# Mutating a minibinder against bacterial holo-[acyl-carrier-protein] synthase

Target sequence: MYIGIDIIEIKRIERLFSSNEGFLRKIYTEKEVEYCNQKKNKYQHFAARFATKEAVFKALGTGWIGAMKWTDIELLNDEMGKPYLNLYGSVKELANKKNINNISVSVSHCRDYAIAQVLLVPGSM

Starting binder sequence: MKKYKNMTEKEKEELLDSFIDEAMEEMKQYSKENPDKNPGEKFGEIILNGFDRFIKFSKELDQ

Here is the predicted structure of the unmutated complex.
């Protein structure tokens, strides 16, 4: 079982948006951008997604390797509002190599910070 | 160098990429210097600091 946790200052994300919208395409999937832009407090939702991606990289323990992208890690919400993760590309390939077949994510925030925790659970062989 | 606000979207993206590349090199160096540590623990700080440098540079170009 692999665990990652990350906390991020929401204002750091807000400053990025004030400077350059181009980073959106590098960090977030189109579905993530669409979801966050619908929210009144959009920066906390963008910050939570950034923290989630960083938590996944911590849980994998390899850092950034190969052709990995932030968009290989996608945090979405189901109809009940429950967060879930999709993995793509090189990140998915690494998770498969580690036999990860279950992913749990939890996200929370206060006024100034967003936090994400991720569990990557190997399956029975 | 032209003002940031006058750059095309491609030029702005290439500029951002240069700061990301610099951060990725810093991450590689960190990993070499700390082979017994989880490299993911430092990556968030390194990349966010790279974005901060990009923001500062872009504002200076427009002054």
């Amino acid at each position: 079982m692999y665990i990652g946790i990350d906390i991020i200052e929401i204002k750091r994300i807000e400053r990025l948006f004030s400077s350059n919208e181009g980073f959106l395409r590098k960090i977030y999937t189109e579905k993530e951008v669409e979801y966050c832009n619908q929210k009144k407090n959009k920066y906390q939702h963008f910050a939570a997604r950034f923290a989630t991606k960083e938590a996944v990289f911590k849980a994998l323990g390899t850092g950034w390797i190969g052709a990995m992208k932030w968009t290989d890690i996608e945090l979405l919400n189901d109809e009940m509002g429950k967060p879930y993760l999709n993995l793509y590309g090189s990140v998915k390939e690494l998770a498969n190599k580690k036999n990860i077949n279950n992913i749990s994510v939890s996200v929370s925030h206060c006024r100034d910070y967003a936090i994400a925790q991720v569990l990557l659970v190997p399956g029975s062989m | 160098m032209k003002k940031y606000k006058n750059m095309t979207e491609k030029e702005k993206e290439e500029l951002l990429d240069s700061f990301i590349d610099e951060a990725m090199e810093e991450m590689k160096q960190y990993s070499k210097e700390n082979p017994d540590k989880n490299p993911g623990e430092k990556f968030g700080e390194i990349i966010l600091n790279g974005f901060d440098r990009f923001i500062k540079f872009s504002k200076e170009l427009d002054q």

All structures and binding outcomes here are computed predictions about the interface, with no experimental measurement behind them.

## E13I, I20L and F43Y

Together, E13I, I20L and F43Y are predicted to be damaging. In the binder's first helix, Glu13 forms salt bridges with target Arg25 and Lys26, which uncharged isoleucine cannot replace. Leu20 still meets Lys26. In the second helix, Tyr43 gains a hydrogen bond to the backbone of target Trp64 but leaves Glu54 and Trp70. The starting design remains the running best.

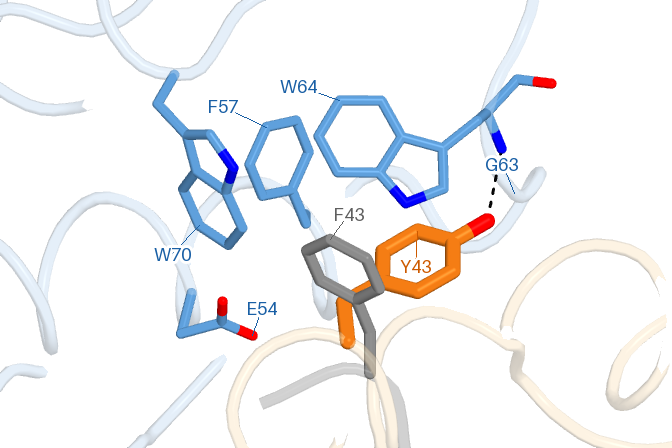
F43Y near target Glu54, Phe57, Trp64 and Trp70, with the old side chain gray, the new one orange and the target's residues blue. In every panel, a dashed line is a polar contact in that particular model; the text goes by what most predictions agree on, which may be fewer bonds.

## M24Q, K28A and E45V

The mutant with M24Q, K28A and E45V is more likely to bind, by the model. Gln24 preserves methionine's contact with target Trp64, Ala28 only grazes that ring, and position 45 has no lasting contact before or after. Binder Met27 now lies against target Trp64 and Trp70, so the benefit may be indirect. This mutant becomes the running best.

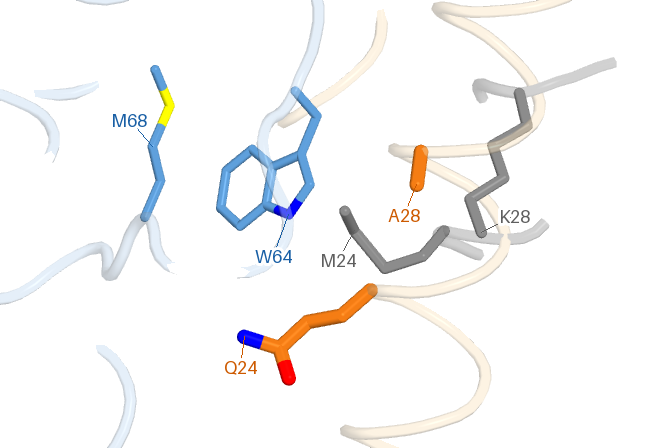
M24Q and K28A beside target Trp64 and Met68.

## F43H and F51L

Combining F43H with F51L is predicted to be deleterious. His43 adds a hydrogen bond to target Glu54, but places a polar ring among Phe57, Trp64 and Trp70. Further along the second helix, Leu51 loses phenylalanine's contacts with target Phe17 and Ile27. Poorer nonpolar packing may outweigh the new bond.

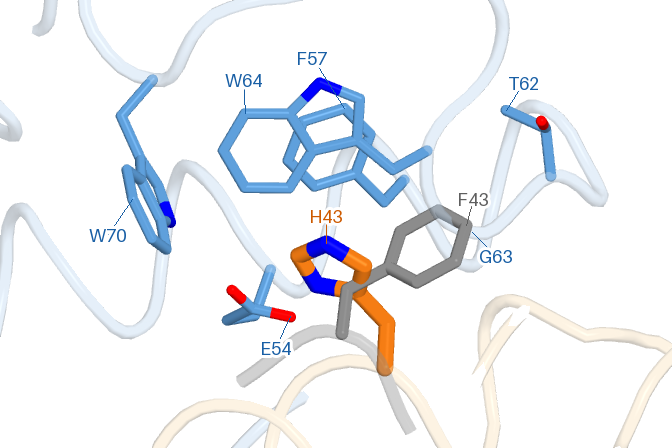
F43H among target Glu54, Phe57, Trp64 and Trp70.

## Y4S, D17W and G44I

Y4S, D17W and G44I are predicted to be severely damaging, and the model cannot place the binder reliably. In the running best, loop residue Tyr4 brushes target Asn20, Asp17 pairs with target Lys26, and the Gly44 backbone hydrogen-bonds to target Glu54. Tryptophan removes a complementary charge, and isoleucine may obstruct the close approach that glycine allows.

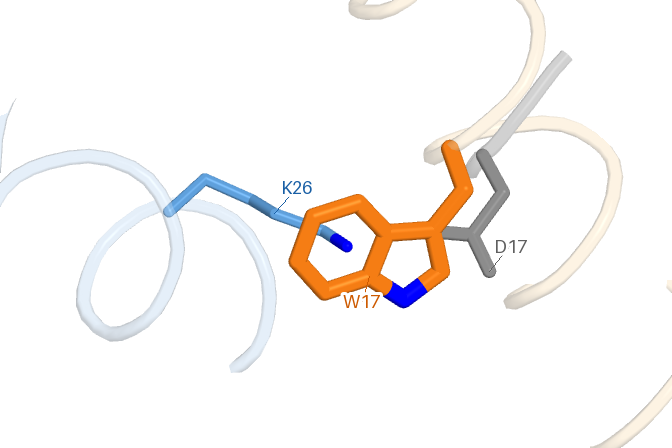
D17W overlaid on the earlier pose, beside target Lys26.

## L16E, M27S and N49F

With L16E, M27S and N49F, the design is much less likely to bind, by the model. Binder Glu16 brings a charge against target Gly22 and Phe23, where leucine offered a nonpolar surface. The short Ser27 reaches target Trp64 but not Trp70, and Phe49 gives up asparagine's hydrogen bond to target Arg12. Any of these could contribute.

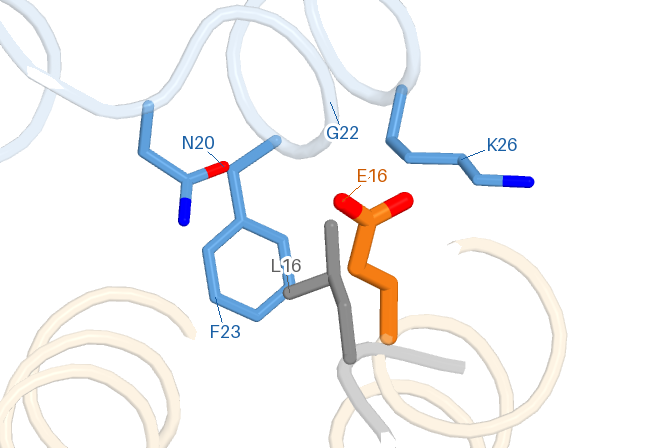
L16E beside target Asn20, Gly22, Phe23 and Lys26.

## E41F and F54S

The pair E41F and F54S is predicted to be deleterious. Phe41 rests on target Lys58 as glutamate does, but without an opposite charge. Late in the second helix, Ser54 loses the aromatic contact with target Phe23, probably leaving that nonpolar surface less well covered.

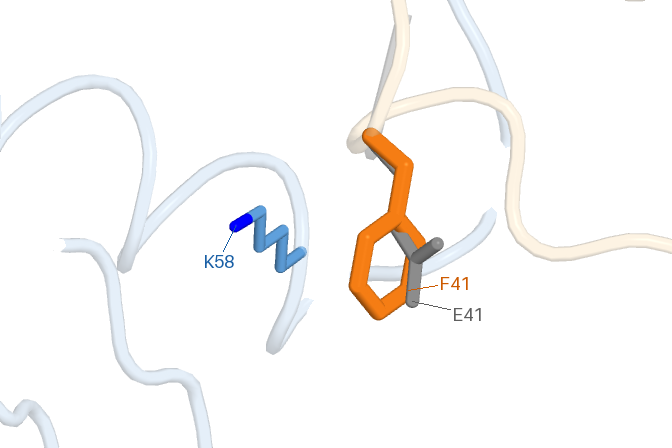
E41F next to target Lys58.

## I20V and P35K

I20V and P35K are predicted to be beneficial. The smaller Val20 still lies against target Lys26, while loop position 35 makes no stable contact with either side chain. Elsewhere, binder Leu48 gains target Phe17 and binder Pro39 loses target Thr62. These contacts do not clearly explain the improvement. Both mutations carry forward into the new running best.

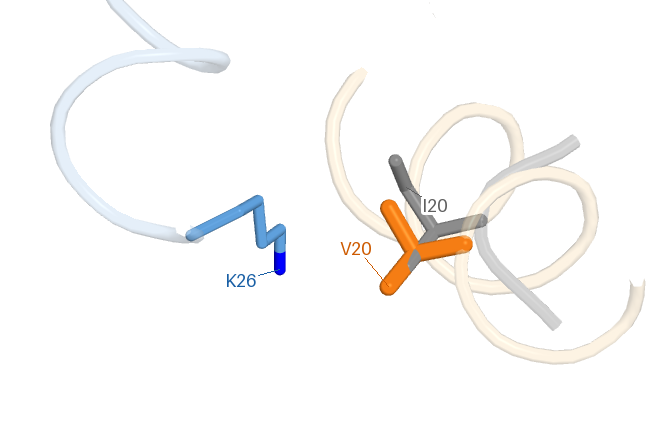
I20V next to target Lys26.

## V20E, G40V and F43H

The combination of V20E, G40V and F43H is predicted to be strongly deleterious. Glu20 gains a salt bridge with target Lys26, and His43 hydrogen-bonds to target Glu54 and Trp64. Val40 adds bulk against target Phe57 and Lys58, while binder Met27 loses target Trp70. The new polar bonds may not repay the cost of taking polar groups out of water.

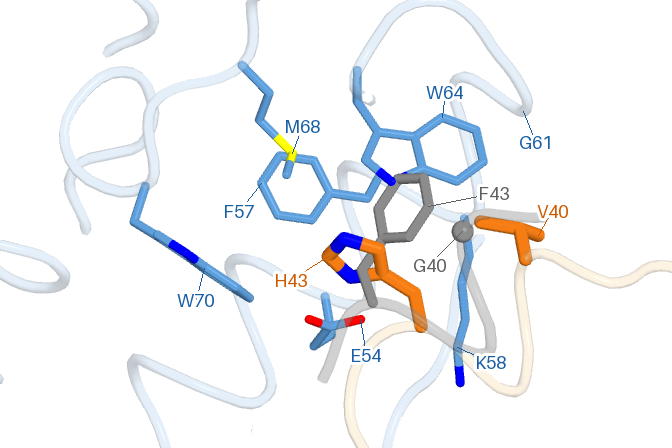
F43H and G40V near target Glu54, Phe57, Lys58, Trp64 and Trp70.

## E13Y and I47E

By the model, E13Y with I47E makes binding far less likely, and no dependable complex emerges. Tyrosine cannot keep Glu13's salt bridge to target Lys26. Ile47, midway along the second helix, normally sits against target Phe50 and Trp70, where a carboxylate would probably be buried without a countercharge.

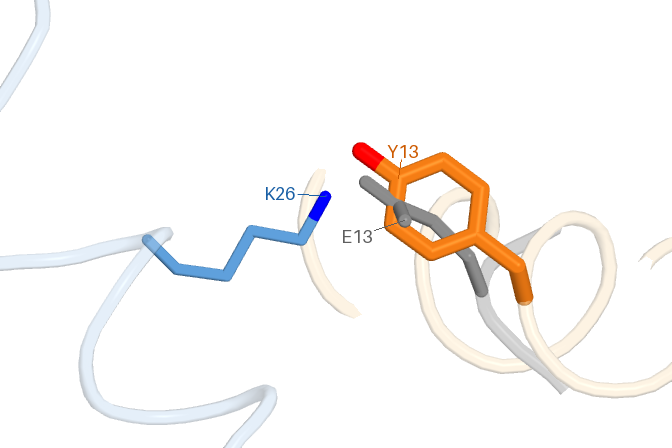
E13Y superimposed on the earlier pose, near target Lys26.

## D17G and L48V

D17G and L48V are predicted to be highly damaging. Gly17 forfeits the salt bridge to target Lys26 and may loosen the first helix. Leu48 spans target Arg12, Leu16, Phe17 and Phe50, of which the shorter valine retains only Leu16. Binder Asn49 and Asp52 also lose their polar links to target Arg12.

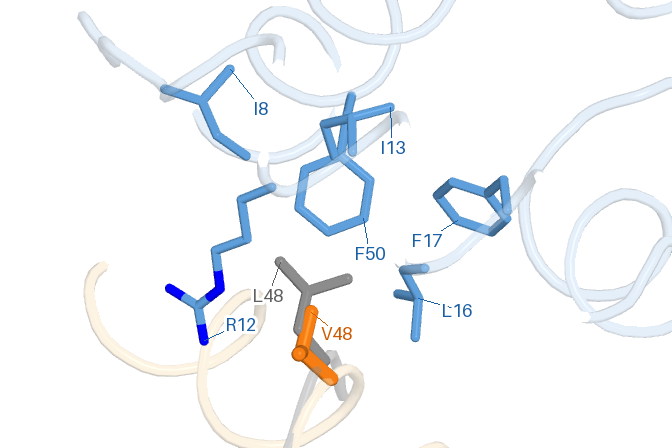
L48V among target Arg12, Leu16, Phe17 and Phe50.

## V20E and M27W

The mutant carrying V20E and M27W is far less likely to bind, by the model. Glu20 pairs with target Lys26 and hydrogen-bonds to Trp70, while Trp27 bonds to the backbone of target Trp64. However, the binder shifts, and its Ser31 loses hold of target Gly63 and Trp64. The large indole may displace a better arrangement.

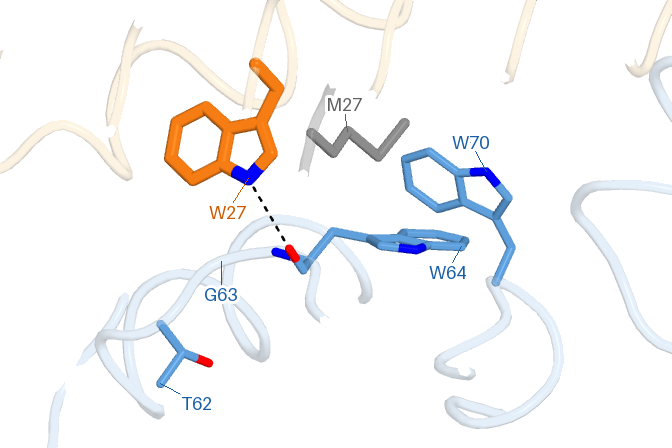
M27W beside target Thr62, Gly63, Trp64 and Trp70.

## E13D, N38D and F43K

E13D, N38D and F43K are predicted to be severely deleterious, leaving the binder's placement uncertain. Asp13 shortens the acid that reaches target Lys26, and Asp38 removes a loop amide at a position bonded to the backbone of target Lys58. Lys43 would put a charge among target Phe57, Trp64 and Trp70, a likely mismatch.

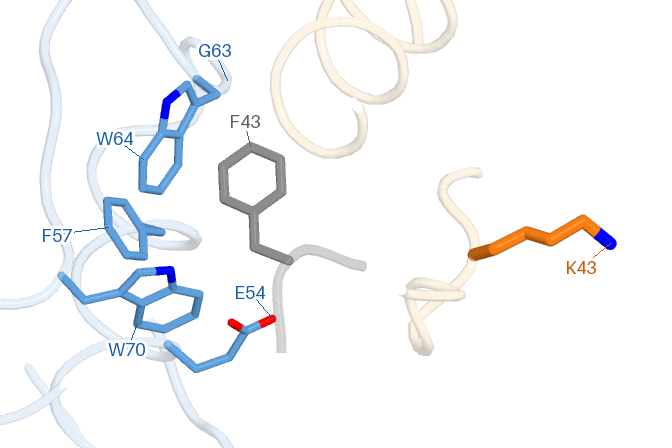
F43K laid onto the earlier pose, among target Glu54, Phe57, Trp64 and Trp70.

## G44N, I47V and F51W

Introducing G44N, I47V and F51W is predicted to be very damaging. Asn44 adds a hydrogen bond to target Asp6, Val47 keeps target Phe50 and Trp70, and Trp51 extends to target Leu16 and Lys26. Binder Leu48 loses target Phe17. Crowding is possible, but the contacts alone do not explain so large a decline.

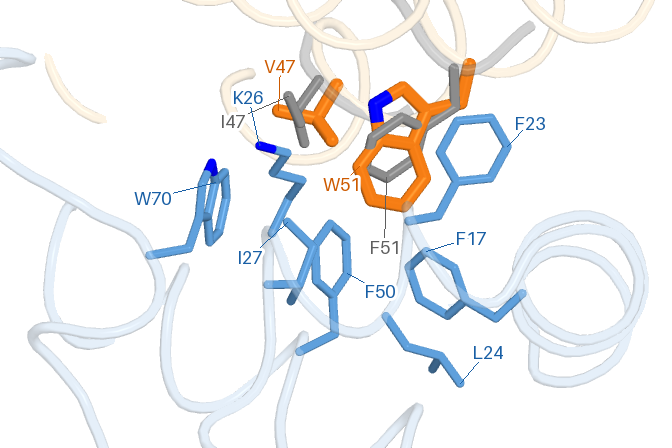
F51W and I47V near target Phe17, Phe23, Ile27, Phe50 and Trp70.

## E41K and I47K

With E41K and I47K, binding is much less likely, by the model, which finds no reliable arrangement. Lys41 would face a like charge in target Lys58. Lys47 would bring a charged group to target Phe50 and Trp70, a surface that seems to suit neither sign of charge.

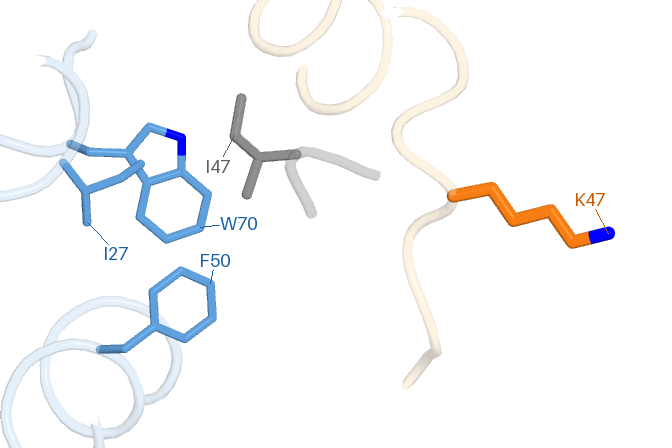
I47K overlaid on the earlier pose, beside target Ile27, Phe50 and Trp70.

## S31N, E41R and F43W

S31N, E41R and F43W are predicted to be deleterious. Asn31, in the first helix, loses serine's hydrogen bond to the backbone of target Trp64. Arg41 sets a positive charge beside target Lys58, and binder Asn38 loses its contacts with that lysine. Trp43 keeps phenylalanine's partners, so its extra bulk brings no new ones.

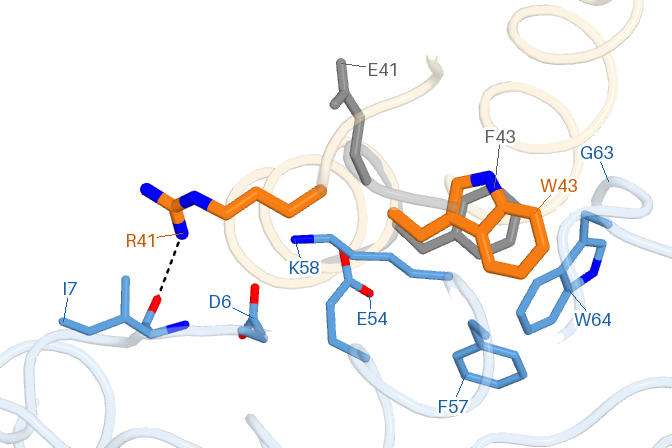
F43W and E41R near target Phe57, Lys58, Gly63 and Trp64.

## E13V, P39A and I47R

The set E13V, P39A and I47R is predicted to be severely damaging, with no trustworthy bound structure. Val13 removes a charged partner for target Lys26, and Ala39 replaces the proline resting on target Gly63. Arg47 again directs a charge toward target Phe50 and Trp70, plausibly disrupting the nonpolar core.

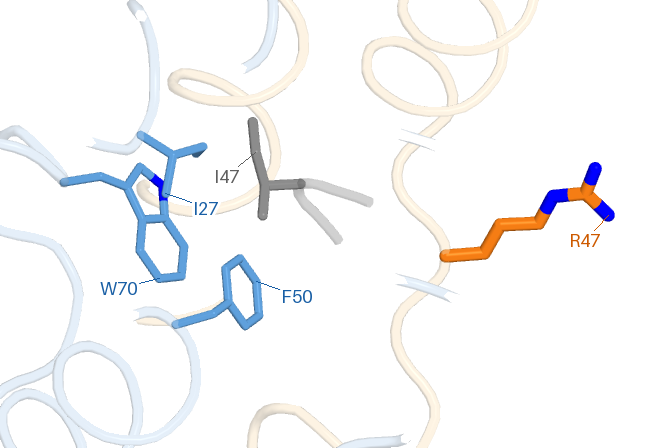
I47R superimposed on the earlier pose, near target Ile27, Phe50 and Trp70.

## Q24M, F43M and F51W

Q24M, F43M and F51W make the design far less likely to bind, by the model. Both methionines keep their predecessors' partners, although position 43 loses its aromatic ring. Trp51 hydrogen-bonds to the backbone of target Leu16 and leaves Phe17 and Ile27, while binder Leu16 and Val20 lose target Lys26. Tryptophan may be too large to fit without disturbing its neighbors.

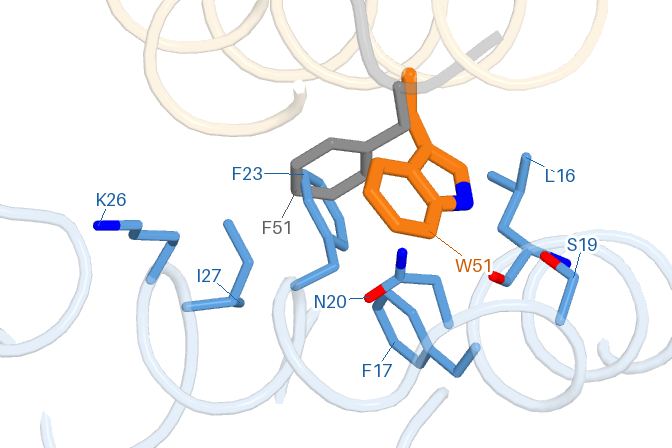
F51W among target Leu16, Phe17, Asn20, Phe23 and Ile27.

## The design with I20V, M24Q, K28A, P35K and E45V

The overall best carries these five mutations. By the model, it has a confidently placed interface and is far more likely to bind than the starting design.

Final sequence: MKKYKNMTEKEKEELLDSFVDEAQEEMAQYSKENKDKNPGEKFGVIILNGFDRFIKFSKELDQ

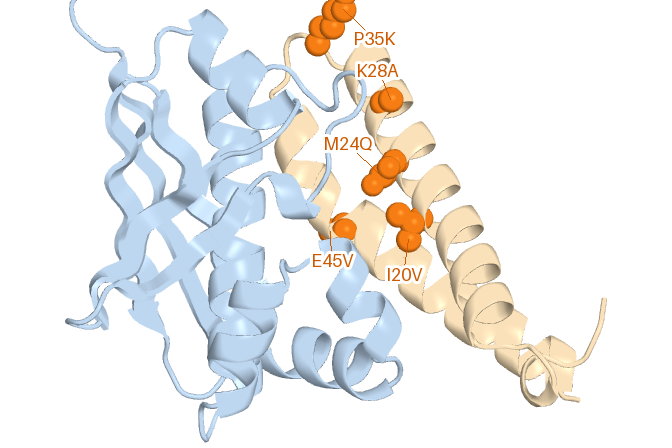
The final complex, with the target pale blue, the binder pale orange and the side chains changed from the start as orange spheres.

## What this target wants from a binder

The predictions favor a nonpolar core on the binder's second helix: Phe43 against target Phe57, Trp64 and Trp70; Ile47 against target Phe50 and Trp70; Leu48 against target Leu16, Phe17 and Phe50; and Phe51 against target Phe17, Phe23 and Ile27. Binder Leu16, Phe54 and Ile55 help cover target Phe23, while binder Met27 covers the two tryptophans.

Around this core, they favor acids facing the target's bases: binder Glu13 and Asp17 at Lys26, Glu41 at Lys58, and Asp52 at Arg12 and Arg15. Binder Ser31, Asn38, Asn49 and the Gly44 backbone supply hydrogen bonds.

Because the mutations come in groups, individual preferences remain inferences. The predictions argue against charge at binder positions 20 and 47, replacing Phe43 or Phe51, enlarging Gly44, and removing the acids around target Lys26. They favor keeping the core and adjusting its margins over gaining polar bonds at the expense of packing.